Designing an antibody against Protein D2-like

The target is Protein D2-like from Diaphorina citri, the Asian citrus psyllid, and the sequence used may be a single domain of it. The site combines largely hydrophobic strands, loops rich in charged and aromatic side chains, and a helix bearing two adjacent tryptophans.

Target sequence: MPDMYYTSMMIAPDIPTFENSSMRYYLHSLTINILGKDKDKTGEDLVEYMGPAPHAGTGDHRYIWLVFKQPAFLKDVKEPRIKKDSTKGRAQYKWWLFMRHHNLSKPEAATFFYSVHDDHAKAHHEKILKLENDAIFS

The binder is an antibody Fv, whose heavy and light chains each offer three binding loops, or CDRs.

Starting design: VH: QVQLKQSGPGLVQPSQSLSITCTVSGFSLTSSSVHWVRQSPGKGLEWLGVIGSGGGTAYNTPFTSRLSINKDNSKSQVFFKMNSLQSNDTAIYYCARTDILDLDAIDYWGQGTLVTVSA VL: DILLTQSPVILSVSPGERVSFSCRASQSDDLIEHWYQQRTNGSPRLLIKYMWPQNDGIPSRFSGSGSGTDFTLSINSVESEDIADYYCQQSIFNPLTFGAGTKLELK

Predicted complex (target, then binder):
């Protein structure tokens, strides 16, 4: 649908673990005003993509990719922007409130995948922990 | 087409164990979570625990020492086992699913298994 | 644990009337609330998940609303097939919790 706008989001519910999901949902990506059909893929990143980096010993983590059809172009979006190397505001993200505020309906498309801790995730995870320690947790 | 079918009824003696098998069809256990909920006049609907699509489990705190949930993805079966039943464990026990995309809404329920623990 | 308080315990109405079911949460964390219908001898049936329009088989006369701690299920014109118990449920944090239910009956 070439004149339709879409919102794309990636969230992770199994934070810190499936058994203890007290920090769900972690927001990995949020892009709005994506023009339908590939003629112009210049949507606005509200939350820049942060790849999966699950902690060691926490088992499988789900990552859920959601695409929503927008009722119109979203103007004057007040939600805070989050850069790719920032974790502030990503944990305990209330994605349903974003949807309600912007009149997004149920997802048009959805998929998921699993990720587990590995050596590649270890370096990314250590970088993220350093950023969090600088902000709030002593 | 989505269906959860529970194994038969239970008359259980005090301090014995309860086992229920939930056989699912129309969906994969690798893309859904299965919850266990019981319903009694005294406590209403009470969440007992869940087994996730990846095999992780979470249990309601009062049941952690006596409840075990397992599954066999290839057989499309979820196994519920609860030990040390008392008379106040008399209830209808349900298995029920949450699709990964349904905000942990429990969208399909089994038919229920009435479990009576004799006094 | 998050307590969900439903009121009233019983709603008694005539066919065609509008009814509302109340659910109040013990915490104001902007929870996701779902609503279930349970007919006599039946299993619970999901009616409303977080106020989204429901999929197949759910009549449009059912709607959900609310925010903060207060959530409402509405039927804008009650039909005889709506006689059932109705439960709210929160799903953000374990343990998942349900309200005690509201019974809908016809006069």
């Amino acid at each position: 649908m070439p004149d339709m706008y879409y919102t794309s989001m990636m969230i992770a519910p199994d934070i810190p673990t499936f058994e203890n999901s007290s920090m769900r949902y972690y927001l990995h990506s949020l892009t709005i005003n994506i023009l339908g059909k590939d003629k112009d893929k210049t949507g606005e990143d509200l939350v820049e993509y942060m790849g999966p980096a699950p902690h060691a010993g926490t088992g499988d983590h789900r990552y859920i990719w959601l695409v929503f059809k927008q009722p119109a172009f979203l103007k004057d979006v007040k939600e805070p922007r989050i850069k790719k190397d920032s974790t502030k505001g990503r944990a305990q993200y209330k994605w349903w409130l974003f949807m309600r505020h912007h009149n997004l309906s149920k997802p048009e498309a959805a998929t998921f995948f699993y990720s587990v801790h590995d050596d590649h995730a270890k370096a990314h995870h250590e970088k993220i922990l350093k950023l969090e320690n600088d902000a709030i947790f002593s | 087409q989505v269906q959860l079918k529970q194994s038969g009824p239970g008359l259980v003696q005090p301090s014995q164990s309860l086992s229920i098998t939930c056989t699912v069809s129309g969906f994969s256990l690798t893309s859904s979570s299965v919850h266990w909920v019981r319903q009694s006049p005294g406590k209403g609907l009470e969440w007992l625990g869940v087994i996730g699509s990846g095999g992780g489990t979470a249990y309601n705190t009062p049941f952690t020492s006596r409840l075990s949930i397992n599954k066999d993805n290839s057989k499309s079966q979820v196994f519920f086992k609860m030990n040390s039943l008392q008379s106040n464990d008399t209830a209808i026990y349900y298995c029920a699913r949450t699709d990964i995309l349904d905000l942990d809404a429990i969208d399909y329920w089994g038919q229920g298994t009435l479990v009576t623990v004799s006094a | 644990d998050i307590l969900l308080t439903q009121s009233p315990v019983i709603l008694s109405v005539s066919p065609g009337e509008r009814v509302s079911f109340s659910c109040r949460a013990s915490q104001s964390d902007d929870l996701i609330e779902h609503w279930y219908q349970q007919r006599t001898n039946g299993s619970p049936r999901l009616l409303i998940k977080y106020m989204w329009p429901q999929n197949d088989g759910i009549p449009s006369r059912f709607s959900g609303s609310g925010s903060g701690t207060d959530f409402t299920l509405s039927i804008n014109s009650v039909e005889s097939e709506d006689i059932a118990d109705y439960y709210c449920q929160q799903s953000i944090f374990n343990p998942l919790t349900f309200g005690a239910g509201t019974k809908l009956e016809l006069k």

All structures and binding outcomes here come from computational prediction, not from measurement. Numbering runs sequentially along each chain. Binder residues are marked heavy or light, and all others belong to the target. Each trial is compared with the baseline, the best design up to that point.

Trial 1. What happens when heavy G52->Y adds a ring to CDR-H2 and heavy L103->S puts a small polar side chain in CDR-H3? Prediction: The variant underperforms in silico, so the starting design stays. Heavy Y52 rests against target F18 and R62, where glycine only grazed F18, but heavy V50 loses its own F18 contact. Heavy S103 trades packing on W95 for a hydrogen bond to Y25. The ring may crowd its neighbours, though either substitution could be responsible.

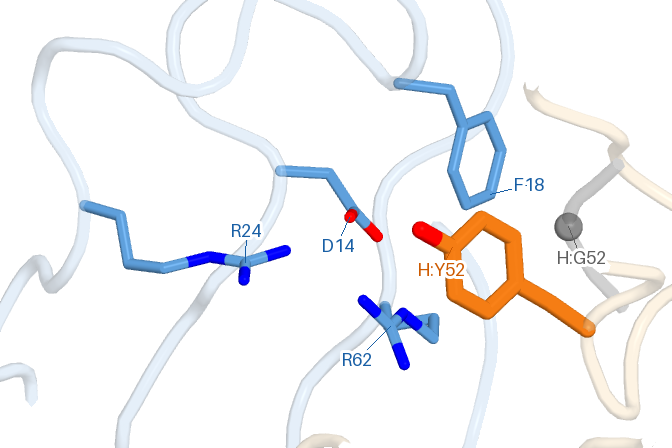
Heavy G52->Y, with the old residue in gray, the new one in orange and target D14, F18, R24 and R62 in blue. These views use one predicted model apiece and draw its polar contacts as dashes; the text follows the consensus of the predictions, so the two can differ.

Trial 2. How does the design respond to heavy G56->R in CDR-H2 with heavy L101->V in CDR-H3? Prediction: The modelled interface improves, and both substitutions join the baseline. Glycine hardly reached the target, whereas heavy R56 lies against F18, forms a salt bridge with E19 and hydrogen-bonds to the T58 backbone. Heavy V101 keeps leucine's contact with A110 and adds I64, T111 and F112, suggesting that a compact, branched side chain suits these strands.

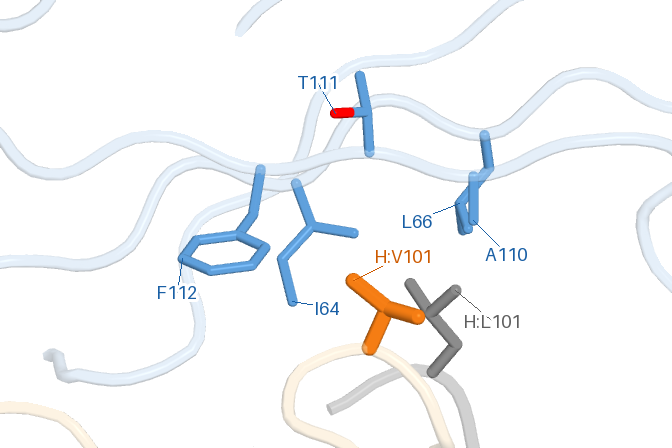
Heavy L101->V beside target I64, L66, A110, T111 and F112.

Trial 3. What follows from heavy T30->N in CDR-H1 and light Y50->D in CDR-L2? Prediction: Performance in silico is about level, and neither is kept. Heavy position 30 only brushes F112 with either side chain. Light D50 exchanges tyrosine's packing on W96 for a salt bridge with R100, while the light G66 backbone loses its hydrogen bond to that arginine. The gains and losses plausibly cancel.

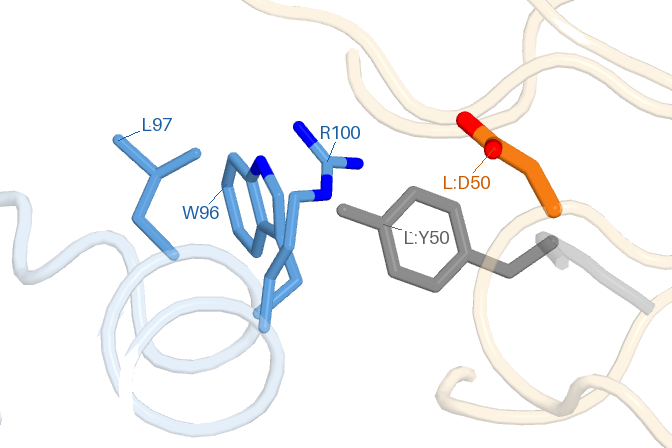
Light Y50->D with target W96, L97 and R100.

Trial 4. Suppose heavy G54->R adds a charge to CDR-H2 and light I32->Y adds a ring to CDR-L1: what then? Prediction: This pair outperforms the baseline in silico and is carried forward. Heavy R54 replaces a backbone hydrogen bond to Y114 with packing on that ring and a salt bridge to D60. Light Y32 meets W95 and W96, as isoleucine did. Elsewhere, heavy R56 bonds to the D60 backbone and heavy L103 reaches I11 and I64, while light W52 leaves K106 and P107. The new charge pair is a likely contributor, but it is not tested alone.

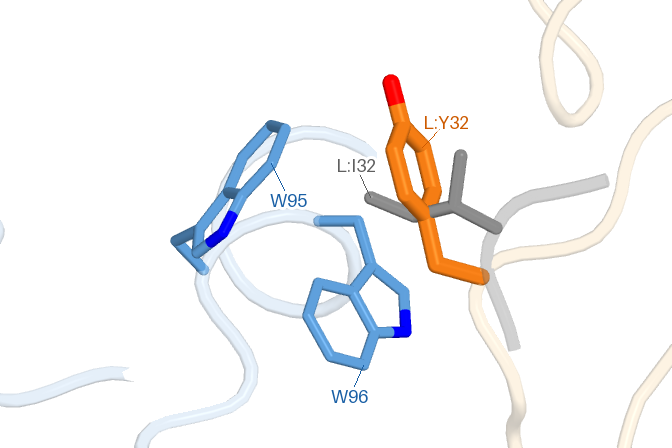
Light I32->Y next to target W95 and W96.

Trial 5. What if the same positions change again, through heavy R54->Y and light Y32->F? Prediction: The modelled interface deteriorates, and the baseline stands. Heavy Y54 touches F18, D60 and Y114 and bonds to the D60 backbone, but the salt bridge is gone, as is the bond from heavy R56 to that backbone. Light F32 retains both tryptophan contacts, although light D29 loses a backbone bond to K94. Touching more residues may not make up for losing a matched charge.

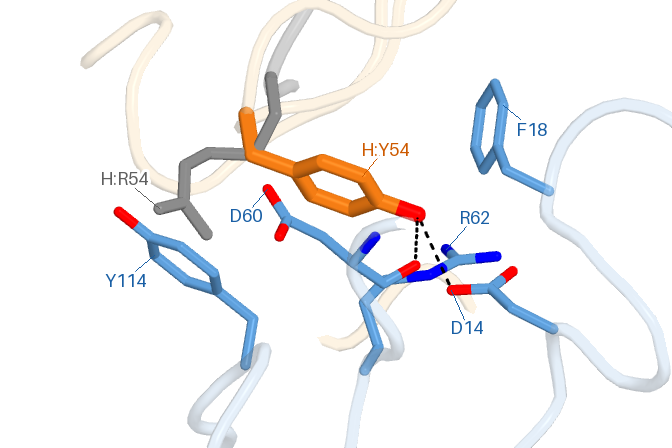
Heavy R54->Y among target F18, D60, R62 and Y114.

Trial 6. Where do heavy A58->Q in CDR-H2 and heavy I100->L in CDR-H3 lead? Prediction: The design underperforms in silico and is set aside. Heavy Q58 stays against E19 and adds a hydrogen bond to the F18 backbone. Heavy L100 holds R62 and F112 but loses Y114. Isoleucine's branching may fit the strands better, though with several contacts gained on the light chain, the cause is unclear.

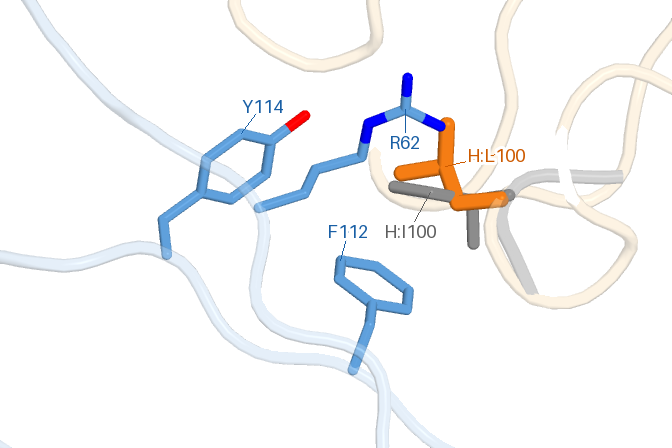
Heavy I100->L with target R62, F112 and Y114.

Trial 7. What comes of two conservative substitutions, heavy V50->I in CDR-H2 and light L31->M in CDR-L1? Prediction: The modelled interface fares much the same, so the baseline is retained. Heavy I50 sits on F18 just as valine did. Light M31 gains a backbone hydrogen bond to W96, which leucine only skimmed, but light D30 loses its own. Contacts seem to be redistributed without net benefit.

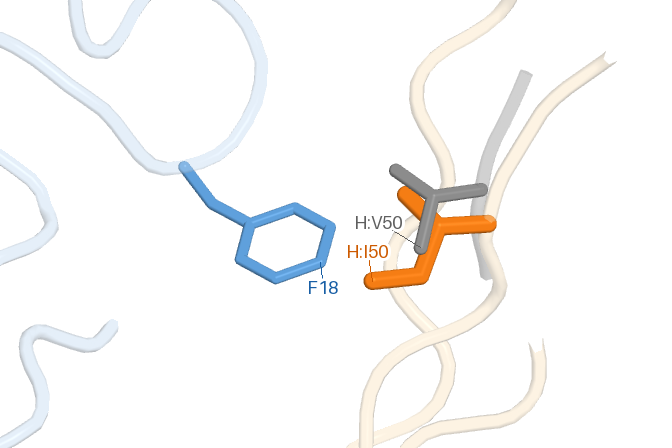
Heavy V50->I beside target F18.

Trial 8. How do heavy V50->L and heavy G52->D fare together in CDR-H2? Prediction: They underperform in silico and are dropped. Heavy L50 preserves the F18 contact, and heavy D52 presses on that ring more than glycine did. Meanwhile heavy R56 leaves E19, T58 and G59, pairing with D14 but approaching the positive R62. Added bulk near F18 may be rearranging this loop's contacts.

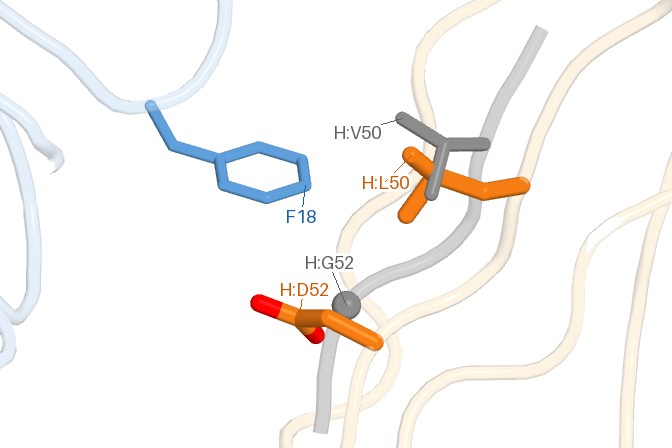
Heavy V50->L and heavy G52->D with target F18.

Trial 9. What is the effect of heavy D104->R in CDR-H3, light D30->A in CDR-L1, and light M51->L and light W52->F in CDR-L2? Prediction: The variant underperforms by a wide margin in silico and is discarded. It cannot be placed reliably on the target, so only the old contacts are known. Light D30 engaged W96 and L97, light M51 lay on R100, and light W52 covered W95, M99 and S105, while heavy D104 merely grazed Y25. Disturbing the helix contacts could be costly, as could the charge reversal.

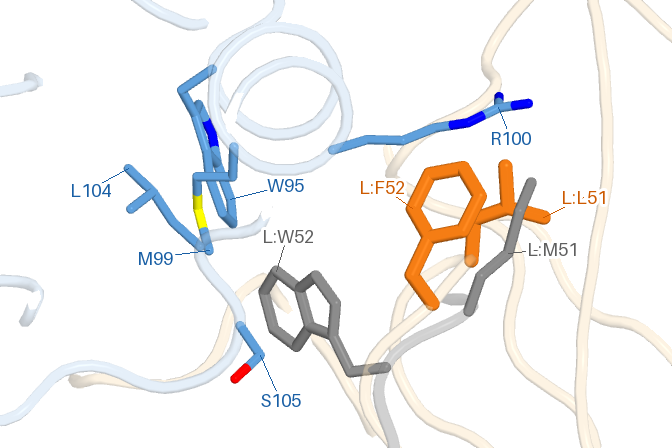
Light W52->F and light M51->L, overlaid on the baseline pose, with target W95, M99, R100 and S105.

Trial 10. What about heavy D104->S, this time with light F93->W in CDR-L3? Prediction: The modelled interface deteriorates, and neither is adopted. Both positions remain peripheral: heavy S104 still skims Y25, and light W93 brushes S21 and Q92 as well as S22. These faint contacts explain little, although light Y50 comes away from W96 and R100, which may matter.

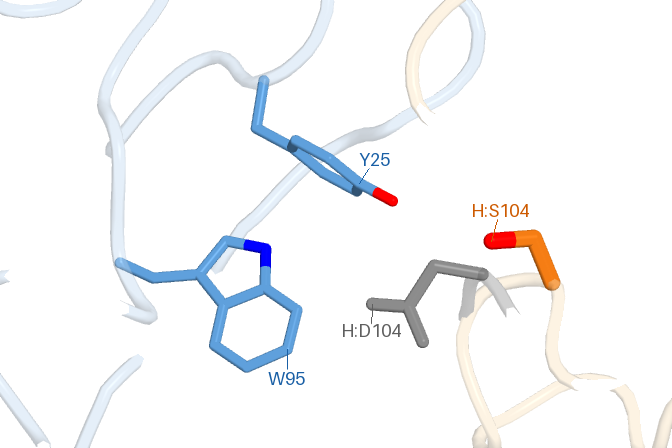
Heavy D104->S near target Y25 and W95.

Trial 11. How does the design take to a charge from heavy V50->D and different branching from heavy L103->I? Prediction: In silico it underperforms, leaving the baseline in place. Heavy D50 all but loses F18, whose nonpolar ring is a poor partner for a carboxylate. Heavy I103 keeps Y25 but gives up I11, I64 and W95. Packing thins at both positions, and their shares of the cost cannot be separated.

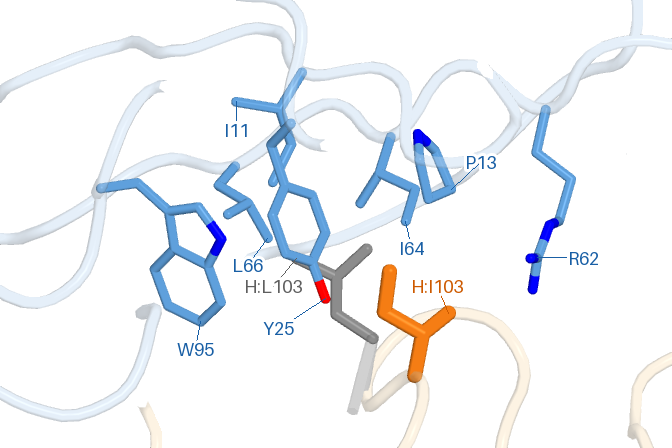
Heavy L103->I amid target I11, Y25, I64 and W95.

Trial 12. What results from light Y32->S in CDR-L1 and light S91->K in CDR-L3? Prediction: The modelled interface deteriorates, so the pair is left behind. Light S32 still meets W96 but no longer reaches W95. Light K91 brings a positive charge close to R24, where serine made only glancing contact. Lost ring packing and charge repulsion are both reasonable explanations.

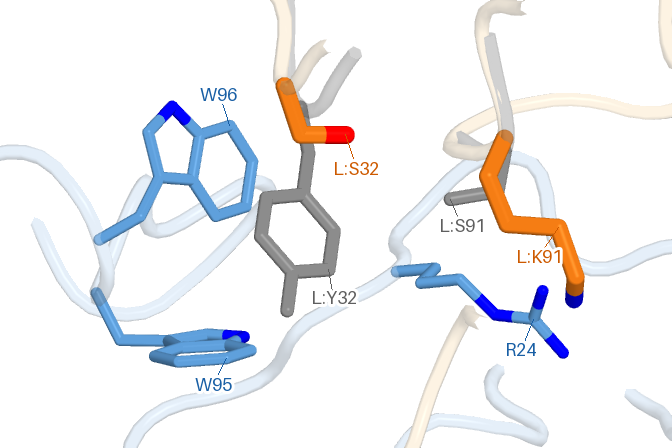
Light Y32->S and light S91->K with target R24, W95 and W96.

Trial 13. What happens with heavy I100->N and heavy L103->G in CDR-H3, light D30->R in CDR-L1 and light I92->V in CDR-L3? Prediction: The modelled interface deteriorates sharply, and none is kept. No dependable arrangement of the complex emerges. In the baseline, heavy I100 rests on R62, F112 and Y114, heavy L103 on I11, Y25, I64 and W95, and both light residues engage W96. Removing so much nonpolar surface while reversing a charge may be too much at once, but no single substitution can be blamed.

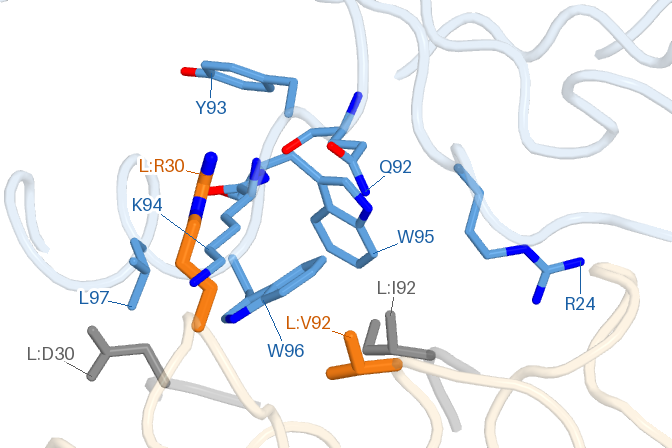
Light D30->R and light I92->V, overlaid on the baseline pose, with target R24, K94, W96 and L97.

Trial 14. What if heavy V50->L is paired with heavy G52->A, which adds just a methyl group? Prediction: The variant underperforms in silico, and the baseline holds. Both new side chains lie against F18, while heavy R56 loses G59. Tyrosine, aspartate and alanine at heavy position 52 have now all appeared in poorer designs. This suggests that the loop needs glycine's small size or flexibility, though each came with another substitution.

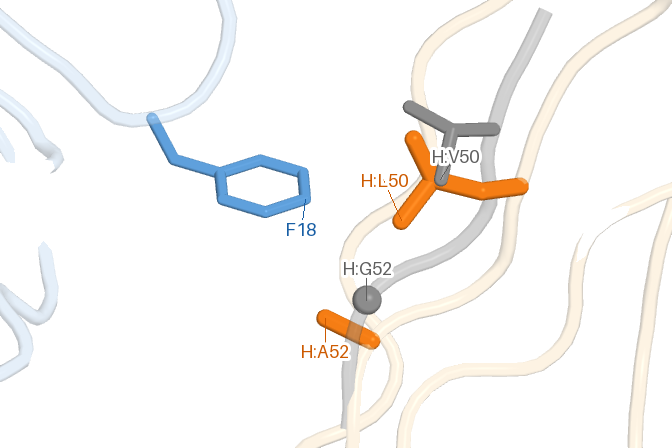
Heavy V50->L and heavy G52->A beside target F18.

Trial 15. How do heavy S33->D in CDR-H1, heavy S53->D in CDR-H2, heavy L103->G in CDR-H3 and light L31->G in CDR-L1 combine? Prediction: Together they outperform the baseline in silico, and all four are adopted. Heavy D33 forms a salt bridge with R62, where serine had no steady contact. Heavy D53 also pairs with R62, keeps the hydrogen bond to Y114, and packs against F112 and Y114. Heavy G103 surrenders leucine's packing, light G31 stays marginal at W96, and heavy R56 switches from E19 to D14, close to R62. The two acids plausibly outweigh the lost packing and ease the repulsion between the arginines.

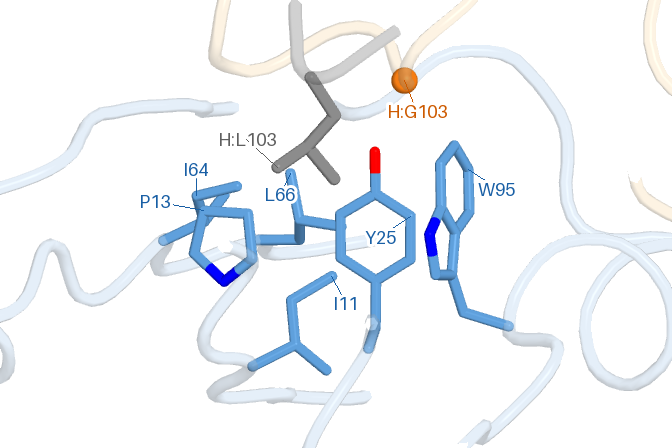
Heavy L103->G with target I11, Y25, I64 and W95.

Trial 16. What do heavy R56->H in CDR-H2 and light I92->W in CDR-L3 bring? Prediction: The modelled interface deteriorates, and both are rejected. Heavy H56 keeps F18 and hydrogen-bonds to E19, but forfeits the D14 salt bridge and the bond to the D60 backbone. Light W92 leaves S22, bonds with R24 and spreads over Q92, K94 and W96, while heavy D104 and light Y32 lose contacts with R24. The lost charge pair or displacement by the large ring could account for the result.

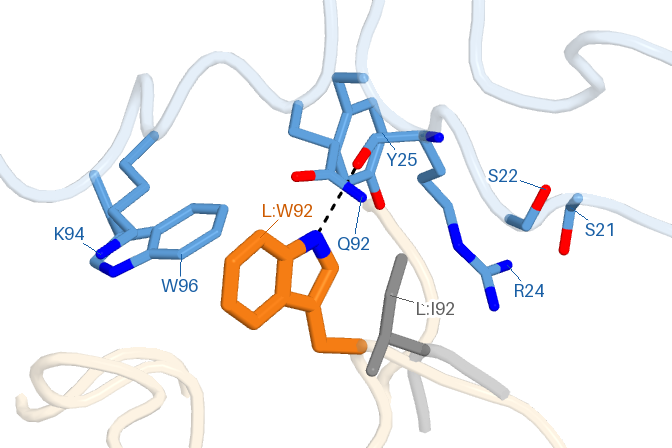
Light I92->W among target S22, R24, Q92, K94 and W96.

The best design overall comes from trial 15, and it far outperforms the start in silico, with a confidently predicted interface. It carries heavy S33->D, S53->D, G54->R, G56->R, L101->V and L103->G, together with light L31->G and I32->Y.

Final design: VH: QVQLKQSGPGLVQPSQSLSITCTVSGFSLTSSDVHWVRQSPGKGLEWLGVIGDRGRTAYNTPFTSRLSINKDNSKSQVFFKMNSLQSNDTAIYYCARTDIVDGDAIDYWGQGTLVTVSA VL: DILLTQSPVILSVSPGERVSFSCRASQSDDGYEHWYQQRTNGSPRLLIKYMWPQNDGIPSRFSGSGSGTDFTLSINSVESEDIADYYCQQSIFNPLTFGAGTKLELK

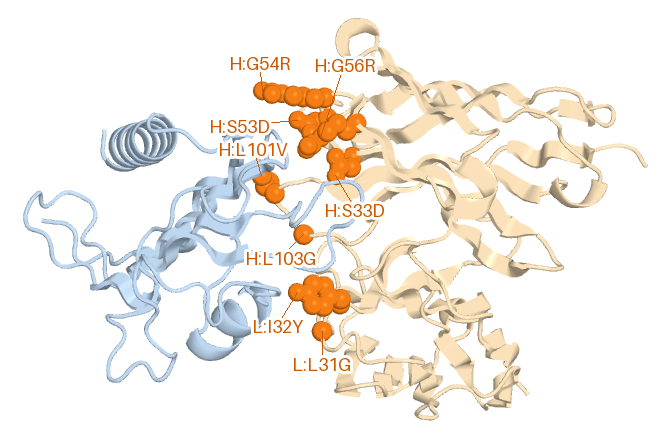
The final complex, with the target in pale blue, the binder in pale orange and side chains that differ from the start as orange spheres.

What, then, does this target want from a binder? The predictions favor matched charges around a compact hydrophobic centre. Acids at heavy positions 33 and 53 pair with target R62, and arginines at heavy 54 and 56 pair with D60 and D14. The branched heavy I100 and heavy V101 cover the strands around I64 and F112, and a modest nonpolar side chain at heavy 50, valine or isoleucine, meets F18. Aromatic rings at light 32, 50 and 52 cover the helix at W96 and R100, while heavy D104 and CDR-L3 engage R24. Heavy 103 can do without a side chain, at least alongside the new acids.

The predictions argue against enlarging heavy G52, placing an acid at heavy 50, replacing the arginines at heavy 54 and 56, setting a positive charge beside target R24, or stripping several strand and helix contacts at once. Because every trial combines substitutions, these preferences are inferences about individual positions, and real binding remains untested.